Side-chain preferences of a nanobody against a Thermoprotei Mrr domain protein

An arginine on a helix of the target occupied an unusual setting, paired with aspartates of the binder while lying against one of the binder's own arginines. The target was a restriction endonuclease type IV Mrr domain-containing protein from Thermoprotei, and the binder was a nanobody (VHH).

Target sequence: MTLARVRYLQKQLIKRYGIIGKVASRYLEAGLSVRIRHPTRLGDAHIIVQGNGNRLVVEVYTSPKPLHPRDVQAVAEKAKLLNSKPVIVIYSGGRLKSRVTKEALEEATRLQVKIKRV

Starting nanobody: DVQLVESGGGLVQAGGSLRLSCAASGFTFSSRDMYWGRQAPGKGREWVSGIDSRDGETYYASSVKGRFTISRDNAKNTLYLQMNNLKPEDTALYYCATDVNTEVISIKNKDYWGQGTQVTVSS

Predicted starting complex, target first:
Amino acid sequence: MTLARVRYLQKQLIKRYGIIGKVASRYLEAGLSVRIRHPTRLGDAHIIVQGNGNRLVVEVYTSPKPLHPRDVQAVAEKAKLLNSKPVIVIYSGGRLKSRVTKEALEEATRLQVKIKRV
Amino acid sequence: DVQLVESGGGLVQAGGSLRLSCAASGFTFSSRDMYWGRQAPGKGREWVSGIDSRDGETYYASSVKGRFTISRDNAKNTLYLQMNNLKPEDTALYYCATDVNTEVISIKNKDYWGQGTQVTVSS
Repeated sequence: MTLARVRYLQKQLIKRYGIIGKVASRYLEAGLSVRIRHPTRLGDAHIIVQGNGNRLVVEVYTSPKPLHPRDVQAVAEKAKLLNSKPVIVIYSGGRLKSRVTKEALEEATRLQVKIKRV
Repeated sequence: DVQLVESGGGLVQAGGSLRLSCAASGFTFSSRDMYWGRQAPGKGREWVSGIDSRDGETYYASSVKGRFTISRDNAKNTLYLQMNNLKPEDTALYYCATDVNTEVISIKNKDYWGQGTQVTVSS
């Protein structure tokens, strides 16, 4: 697969899905498959990532408010529904510090939710 | 079944032009992103150009930008590639293509490909 196709797919993802598409493109670059805004009874899964025998549910958090334990619980429930590992990506556009409370970090540990900042 | 049939290839002298066509059937053409690829002897397949199904935005590999123009006619289920200022290095078997699965995005996605049409550019 050529570099031109990779750049094309990345531009399309960002154009179609904005910030969610930008986060998804990083998994695409790693050679993984993505599904974007997949509907479930608990609401859309922002990104479902699949590859190397694993499946992730990745939820992109863009709110200026600190991540609350309830937000962590919600992603864990969605990931359980989809038999997937839960991931939260805190996206600040590179200018705002992400806010994750101590309580949310503890909840993520308890529920095995990975939190990443970009 | 998805079928893609390319035509319009041939022998042309350097600096010349050709227009390729790709007749599509077996799917909703207007809803699908479409691509041209090529394969030169002894080389792997090269992605050449794509066209977005939603807004018609066009994309090109750097090796062909400014010389090739992709277009589509949704009423005729046909994809086109206008090739101008052809060079010997453009000699290849040209394929039109679309993704097998439009819900999953991957750099490893399988494509439906036609049999191709030969373009030979002599010096």

With both chains numbered sequentially, not by an antibody scheme, that arginine was Arg16. It shared a basic helical face with Arg5 and Lys15, which the nanobody met with acidic side chains, while CDR3 also ran along the target strand around Val34. All structures and changes in binding were computed, and none was measured. Each trial altered the working design, the best variant up to that point, and was judged against it.

(1) Y35R replaced a CDR1 tyrosine that only grazed the target's Arg5. The substitution was predicted to be strongly deleterious and was dropped. No reliable binding pose emerged, possibly because a positive charge had been placed near Arg5.

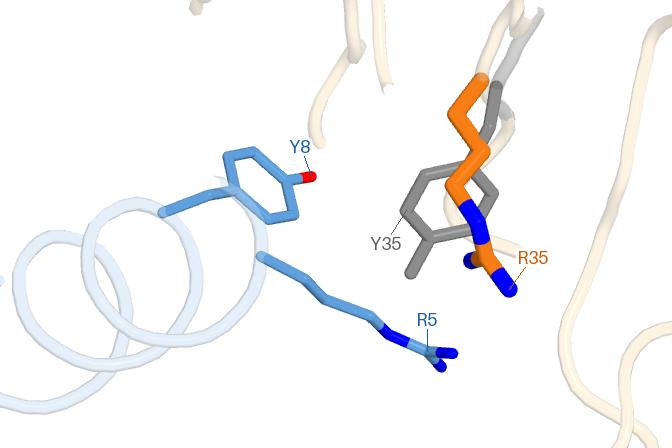
Y35R near the target's Arg5 and Tyr8, with the old side chain gray, the new one orange and target residues blue. These views use one predicted model apiece and draw its polar contacts as dashes; the discussion ignores those that don't recur across predictions.

(2) S106N enlarged a CDR3 serine that rested against Ser33 of the target strand. By the model, the variant was far less likely to bind, and the serine stayed. The complex could not be modelled with confidence, and the longer amide may have lacked room beside the strand.

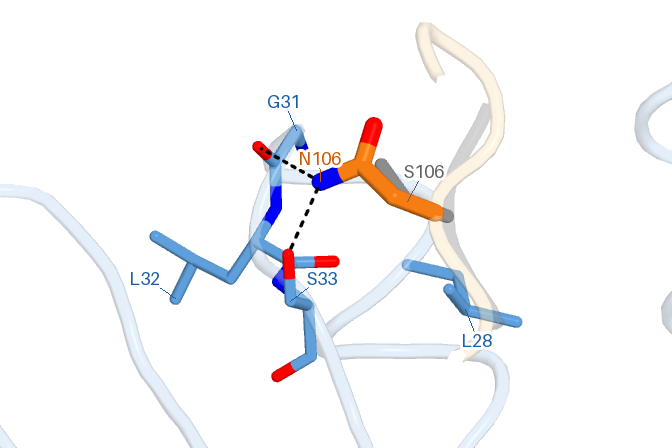
S106N with the target's Leu28, Gly31, Leu32 and Ser33.

(3) I105Y altered a CDR3 isoleucine that contacted the target's Leu13, Leu28 and Val34 and shared a main-chain hydrogen bond with Val34. It was predicted to be beneficial and entered the working design. The tyrosine gave up Leu28 but kept the other contacts, reached Tyr17 and Ile36, and hydrogen-bonded to Arg16. The binder's Glu103 also gained a salt bridge to the target's Arg35. The ring probably spanned helix and strand better, with its hydroxyl suited to the polar rim.

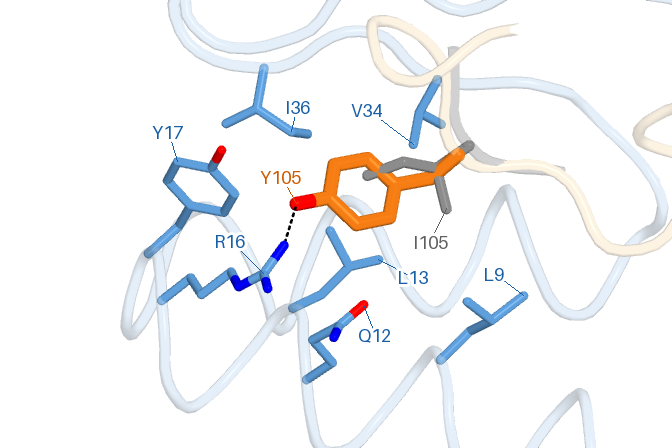
I105Y among the target's Leu13, Arg16, Tyr17, Val34 and Ile36.

(4) Y59P + I107R changed two loops. In CDR2, Tyr59 had lain against the target's Tyr8 and Lys11 and hydrogen-bonded to Lys15, while Ile107 in CDR3 had touched Met1, Val6, Leu28 and Gly31. The pair was predicted to be very harmful and was discarded. No dependable pose was found. Either losing the aromatic ring or putting a charge on a nonpolar patch could have been responsible.

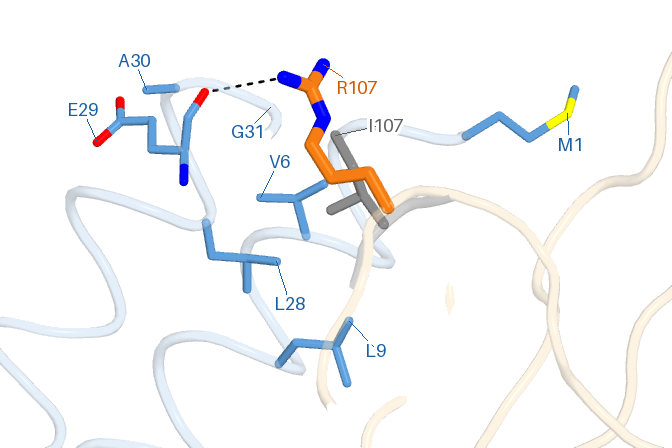
I107R beside the target's Met1, Val6, Leu28 and Gly31.

(5) R54Y + K108S removed the CDR2 arginine lying against the target's like-charged Arg16, together with a CDR3 lysine that brushed Met1 and Gly31. The model rated binding much less likely, so neither was kept. The variant had no well-defined pose, and the effects of the two substitutions could not be separated.

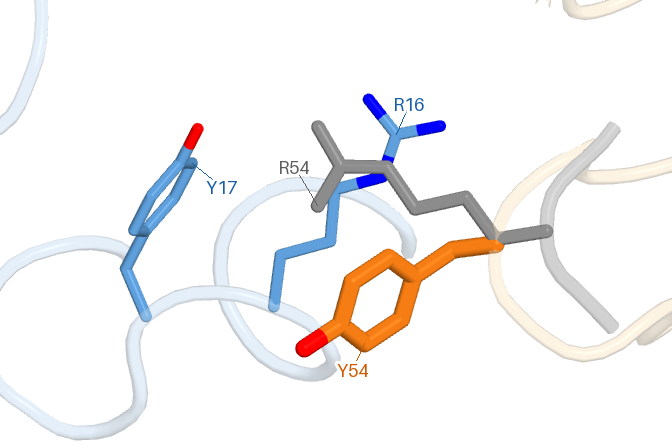
R54Y next to the target's Arg16 and Tyr17.

(6) I107P exchanged the CDR3 isoleucine that met the target's Met1, Val6, Leu28 and Gly31. Predicted to be helpful, it was carried forward. Proline retained Leu28 and Gly31, and the backbones of both Pro107 and its neighbour Ser106 gained hydrogen bonds to the target's Arg5. The ring may have held the loop in a shape that presented its carbonyls to that arginine.

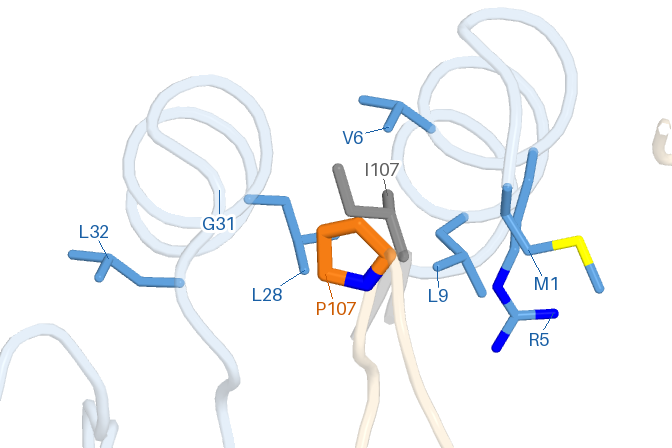
I107P with the target's Arg5, Val6, Leu28 and Gly31.

(7) N109Y put an aromatic ring in place of a CDR3 asparagine that scarcely reached the target's Arg5. The prediction was strongly deleterious, and the working design stood. Tyr109 lay against Arg5 and the binder's Pro107 gained the target's Leu32, but Ser106 lost its packing against the target's Ser33. These small shifts did not account for so large a penalty.

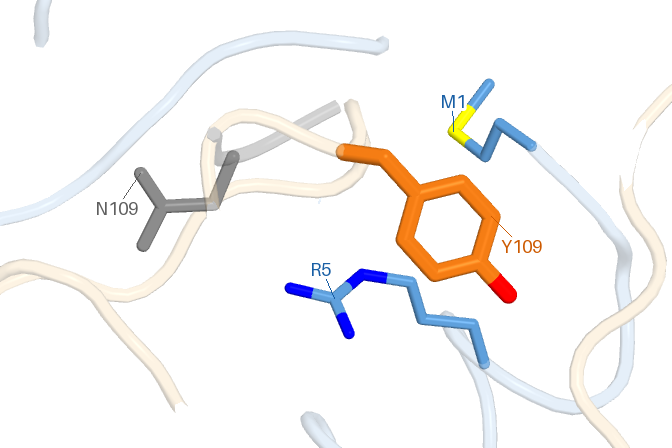
N109Y near the target's Met1 and Arg5.

(8) E57D + Y105I shortened a CDR2 glutamate paired with the target's Lys15 and restored isoleucine in CDR3. There, Tyr105 had contacted the target's Gln12, Leu13, Tyr17, Val34 and Ile36 and hydrogen-bonded to Arg16. The variant was less likely to bind, by the model, and was set aside. Asp57 kept the salt bridge, whereas Ile105 sat against Leu9, Leu13, Leu28 and Val34. Elsewhere, the binder's Arg45 met Met1 and its Asp111 paired with Arg5, but Ser106 lost its bond to Arg5 and Pro107 left Gly31. Given trial 3, removal of the tyrosine was the likelier cause.

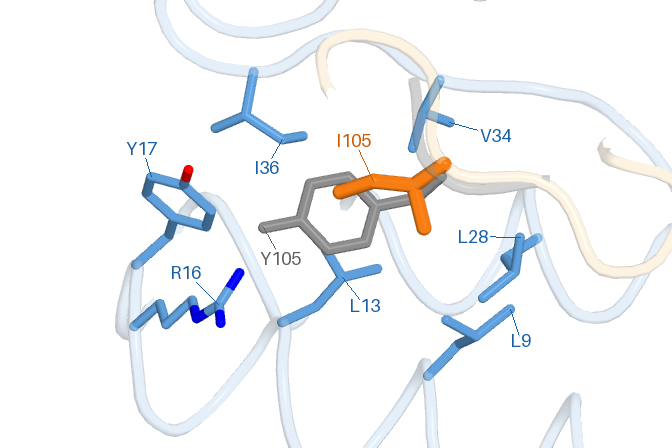
Y105I among the target's Leu9, Leu13, Tyr17, Leu28 and Val34.

(9) V100K + N109Y changed a CDR3 valine with no persistent target contact and the asparagine at the edge of the target's Arg5. Together they were predicted to be beneficial, and both joined the working design. The contacts shifted as in trial 7, with Tyr109 against Arg5, and Lys100 found no steady partner. Since N109Y alone had fared badly, the lysine made the difference in this pairing, perhaps through loop conformation, although the contacts offered no explanation.

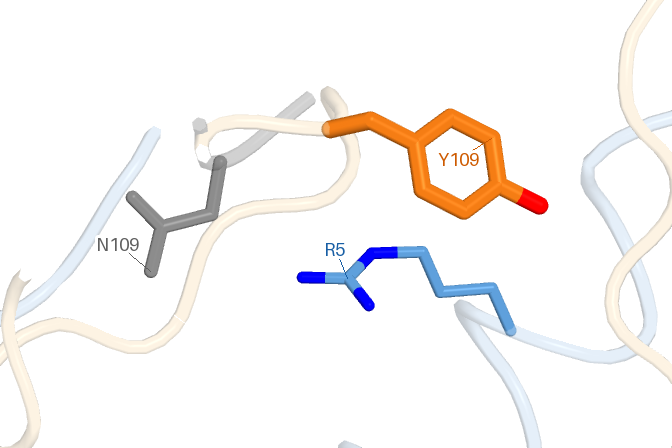
N109Y beside the target's Arg5.

(10) N101F replaced a CDR3 asparagine in marginal contact with the target's Arg35. It was predicted to be very harmful and was not retained. The phenylalanine made no lasting contact, and the binder's Pro107 lost its hydrogen bond to Arg5 of the target. The bulky ring may have disturbed the loop while contributing nothing to the interface.

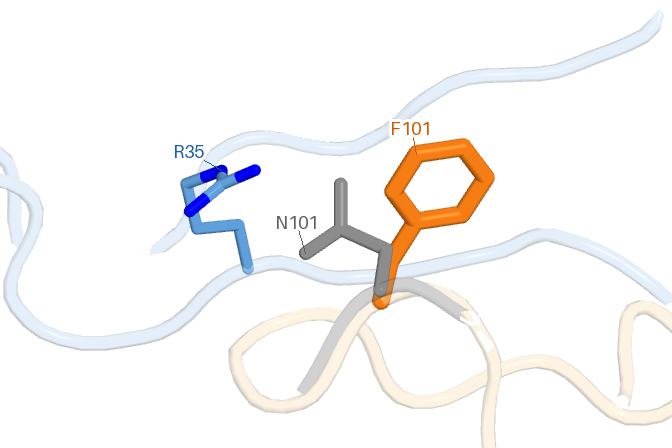
N101F near the target's Arg35.

(11) S106Y + K108D altered two CDR3 residues. The serine had hydrogen-bonded to the target's Ser33 and, through its backbone, to Arg5, which the lysine only skimmed. Binding became far less likely in the model, and the pair was rejected. No trustworthy pose remained. Crowding at position 106 would agree with trial 2, though the charge reversal might also have contributed.

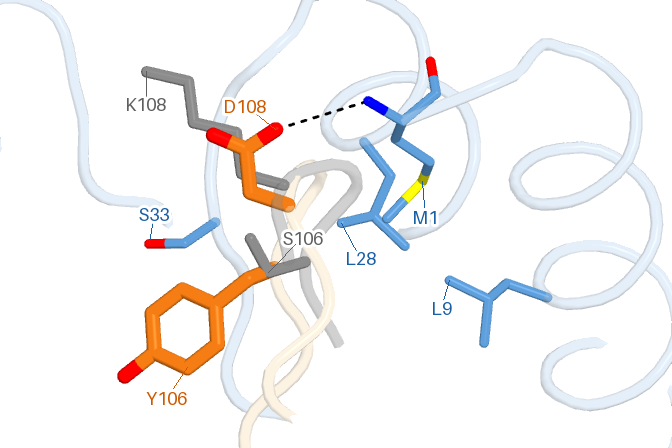
S106Y + K108D with the target's Met1, Leu9, Leu28 and Ser33.

(12) R54E reversed the charge of the CDR2 arginine that lay against the target's Arg16. The reversal was predicted to be highly deleterious, so arginine remained. Glu54 hardly reached Arg16 and formed no salt bridge. Packing between the arginines may have outweighed their repulsion, particularly with the binder's Asp33 and Asp52 already offsetting the charge.

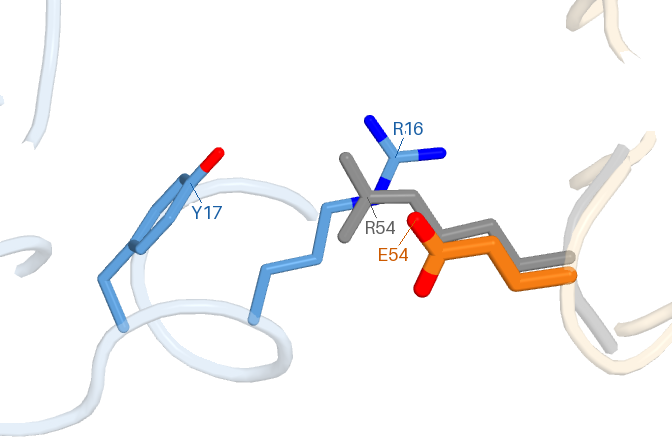
R54E beside the target's Arg16 and Tyr17.

(13) Y105R replaced the CDR3 tyrosine that contacted the target's Leu13, Tyr17, Val34 and Ile36 and bonded to Arg16. By the model, this variant was much less likely to bind, and it went no further. Arg105 kept the main-chain bond to Val34, touched Leu9 and hydrogen-bonded to Gln12, but sat close to Arg16, while the binder's Pro107 lost its bond to Arg5. Lost nonpolar packing and charge repulsion were plausible causes.

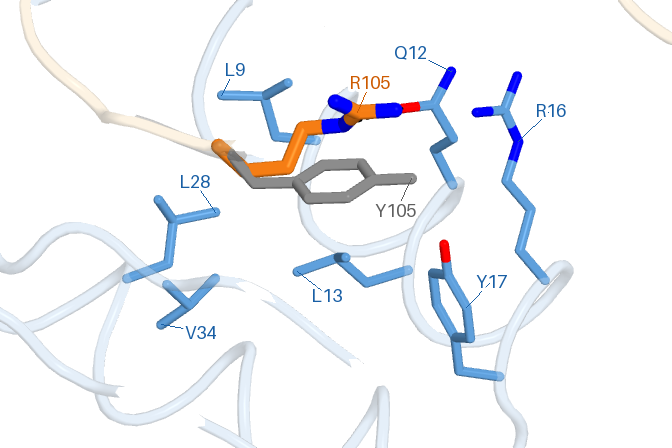
Y105R among the target's Leu9, Gln12, Leu13, Arg16 and Val34.

(14) S106G removed the side chain of the CDR3 serine bonded to the target's Ser33 and Arg5. The effect was predicted to be severely harmful, and serine was kept. Glycine made only glancing contacts, the binder's Pro107 left Leu32, and its Tyr109 left Arg5. The missing hydroxyl and added flexibility probably loosened this stretch of the loop.

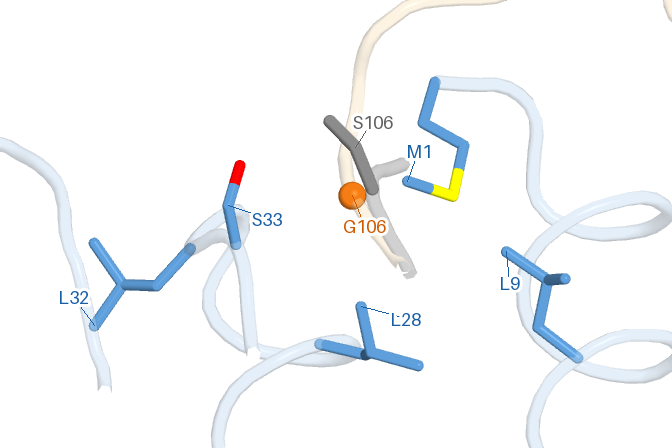
S106G with the target's Leu9, Leu28, Leu32 and Ser33.

(15) D52Y exchanged a CDR2 aspartate that hydrogen-bonded to the target's Gln12 and formed salt bridges with Lys15 and Arg16. Predicted to be strongly deleterious, it was discarded. The nanobody could no longer be placed reliably, presumably because a large neutral ring could not replace a compact carboxylate between basic side chains.

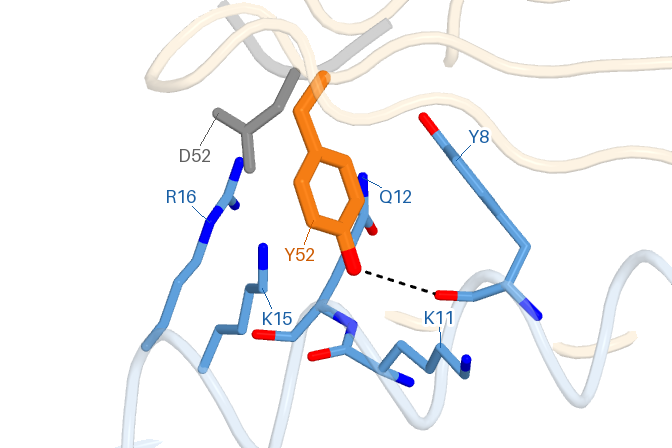
D52Y near the target's Gln12, Lys15 and Arg16.

(16) P107L replaced the CDR3 proline that touched the target's Gly31 and Leu32 and accepted a backbone hydrogen bond from Arg5. The model made binding far less likely, and proline stayed. Leucine contacted Met1, Val6 and Leu28, much as isoleucine had. The binder's Ser106 regained packing with Ser33 and its Asp111 paired with Arg5, but positions 106 and 107 lost their backbone bonds to that arginine. Loop geometry seemed to matter more here than nonpolar bulk.

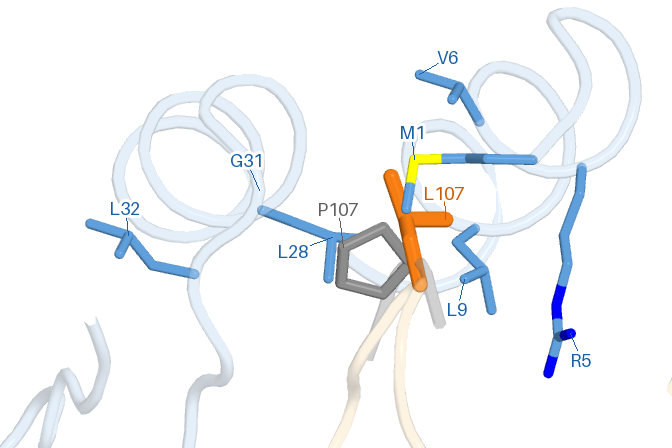
P107L with the target's Met1, Arg5, Val6, Leu28 and Leu32.

(17) D33Y changed a CDR1 aspartate that hydrogen-bonded to the target's Gln12 and paired with Arg16. It was predicted to be very harmful and was left out. No convincing pose was obtained, which suggested that this position also needed a small acidic side chain.

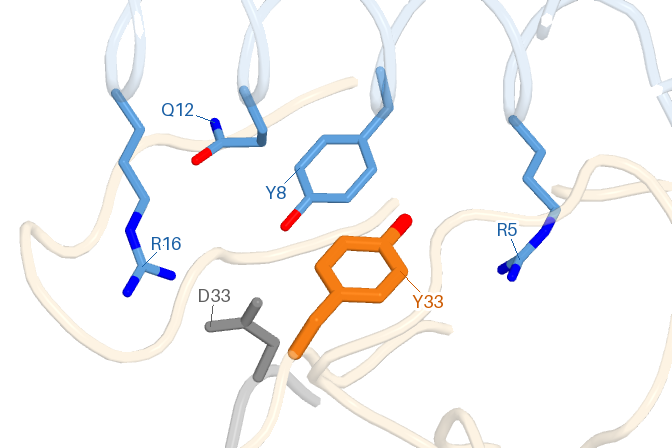
D33Y near the target's Arg5, Tyr8, Gln12 and Arg16.

(18) N101Y + Y105M replaced, in CDR3, the asparagine that grazed the target's Arg35 and the tyrosine that met Leu13, Arg16, Tyr17, Val34 and Ile36. The combination was far less likely to bind, by the model, and the working design was unchanged. Its pose was uncertain. Either substitution could have contributed, since an aromatic residue at 101 and loss of the ring at 105 had each been unfavorable before.

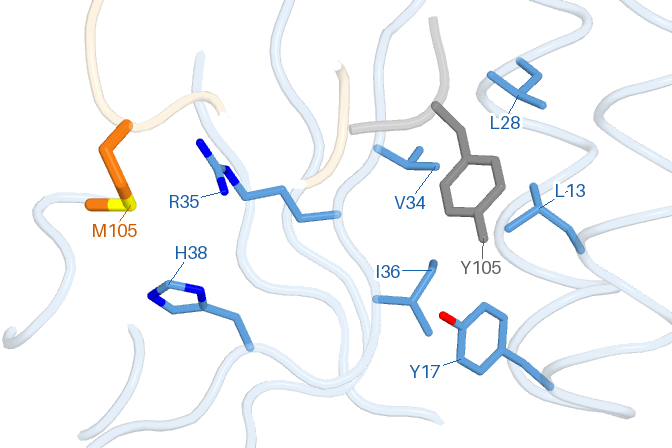
Y105M, laid onto the earlier design's pose, with the target's Leu13, Tyr17, Val34 and Ile36.

The best design overall was that of trial 9, which carried V100K + I105Y + I107P + N109Y. It was predicted to be far more likely to bind than the starting nanobody, and its interface was modelled with confidence.

Final nanobody: DVQLVESGGGLVQAGGSLRLSCAASGFTFSSRDMYWGRQAPGKGREWVSGIDSRDGETYYASSVKGRFTISRDNAKNTLYLQMNNLKPEDTALYYCATDKNTEVYSPKYKDYWGQGTQVTVSS

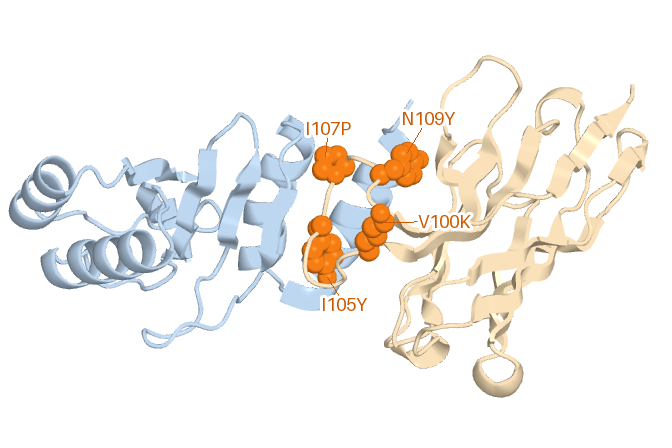
The whole final complex, with the target pale blue, the binder pale orange and side chains that differ from the start shown as orange spheres.

The predictions favored a binder that met the target's basic helix with carboxylates, notably Asp33 and Asp52 facing Gln12 and Arg16. The binder's Asp55 and Glu57 paired with Lys15, Asp99 paired with Arg5, and Trp47 and Tyr59 covered Tyr8, although none of these was varied alone. Charge matching had limits, since arginine was preferred to glutamate at binder position 54.

Along the target strand, the predictions favored a CDR3 with tyrosine at 105 to reach both helix and strand, a small polar serine at 106, and proline at 107, where the backbone engaged the target's Arg5. Tyr109 was favored only together with Lys100. The changes to avoid in the binder were aromatic residues at 33, 52 and 101, arginine at 35 and 105, leucine in place of Pro107, and either enlarging or removing the side chain of Ser106.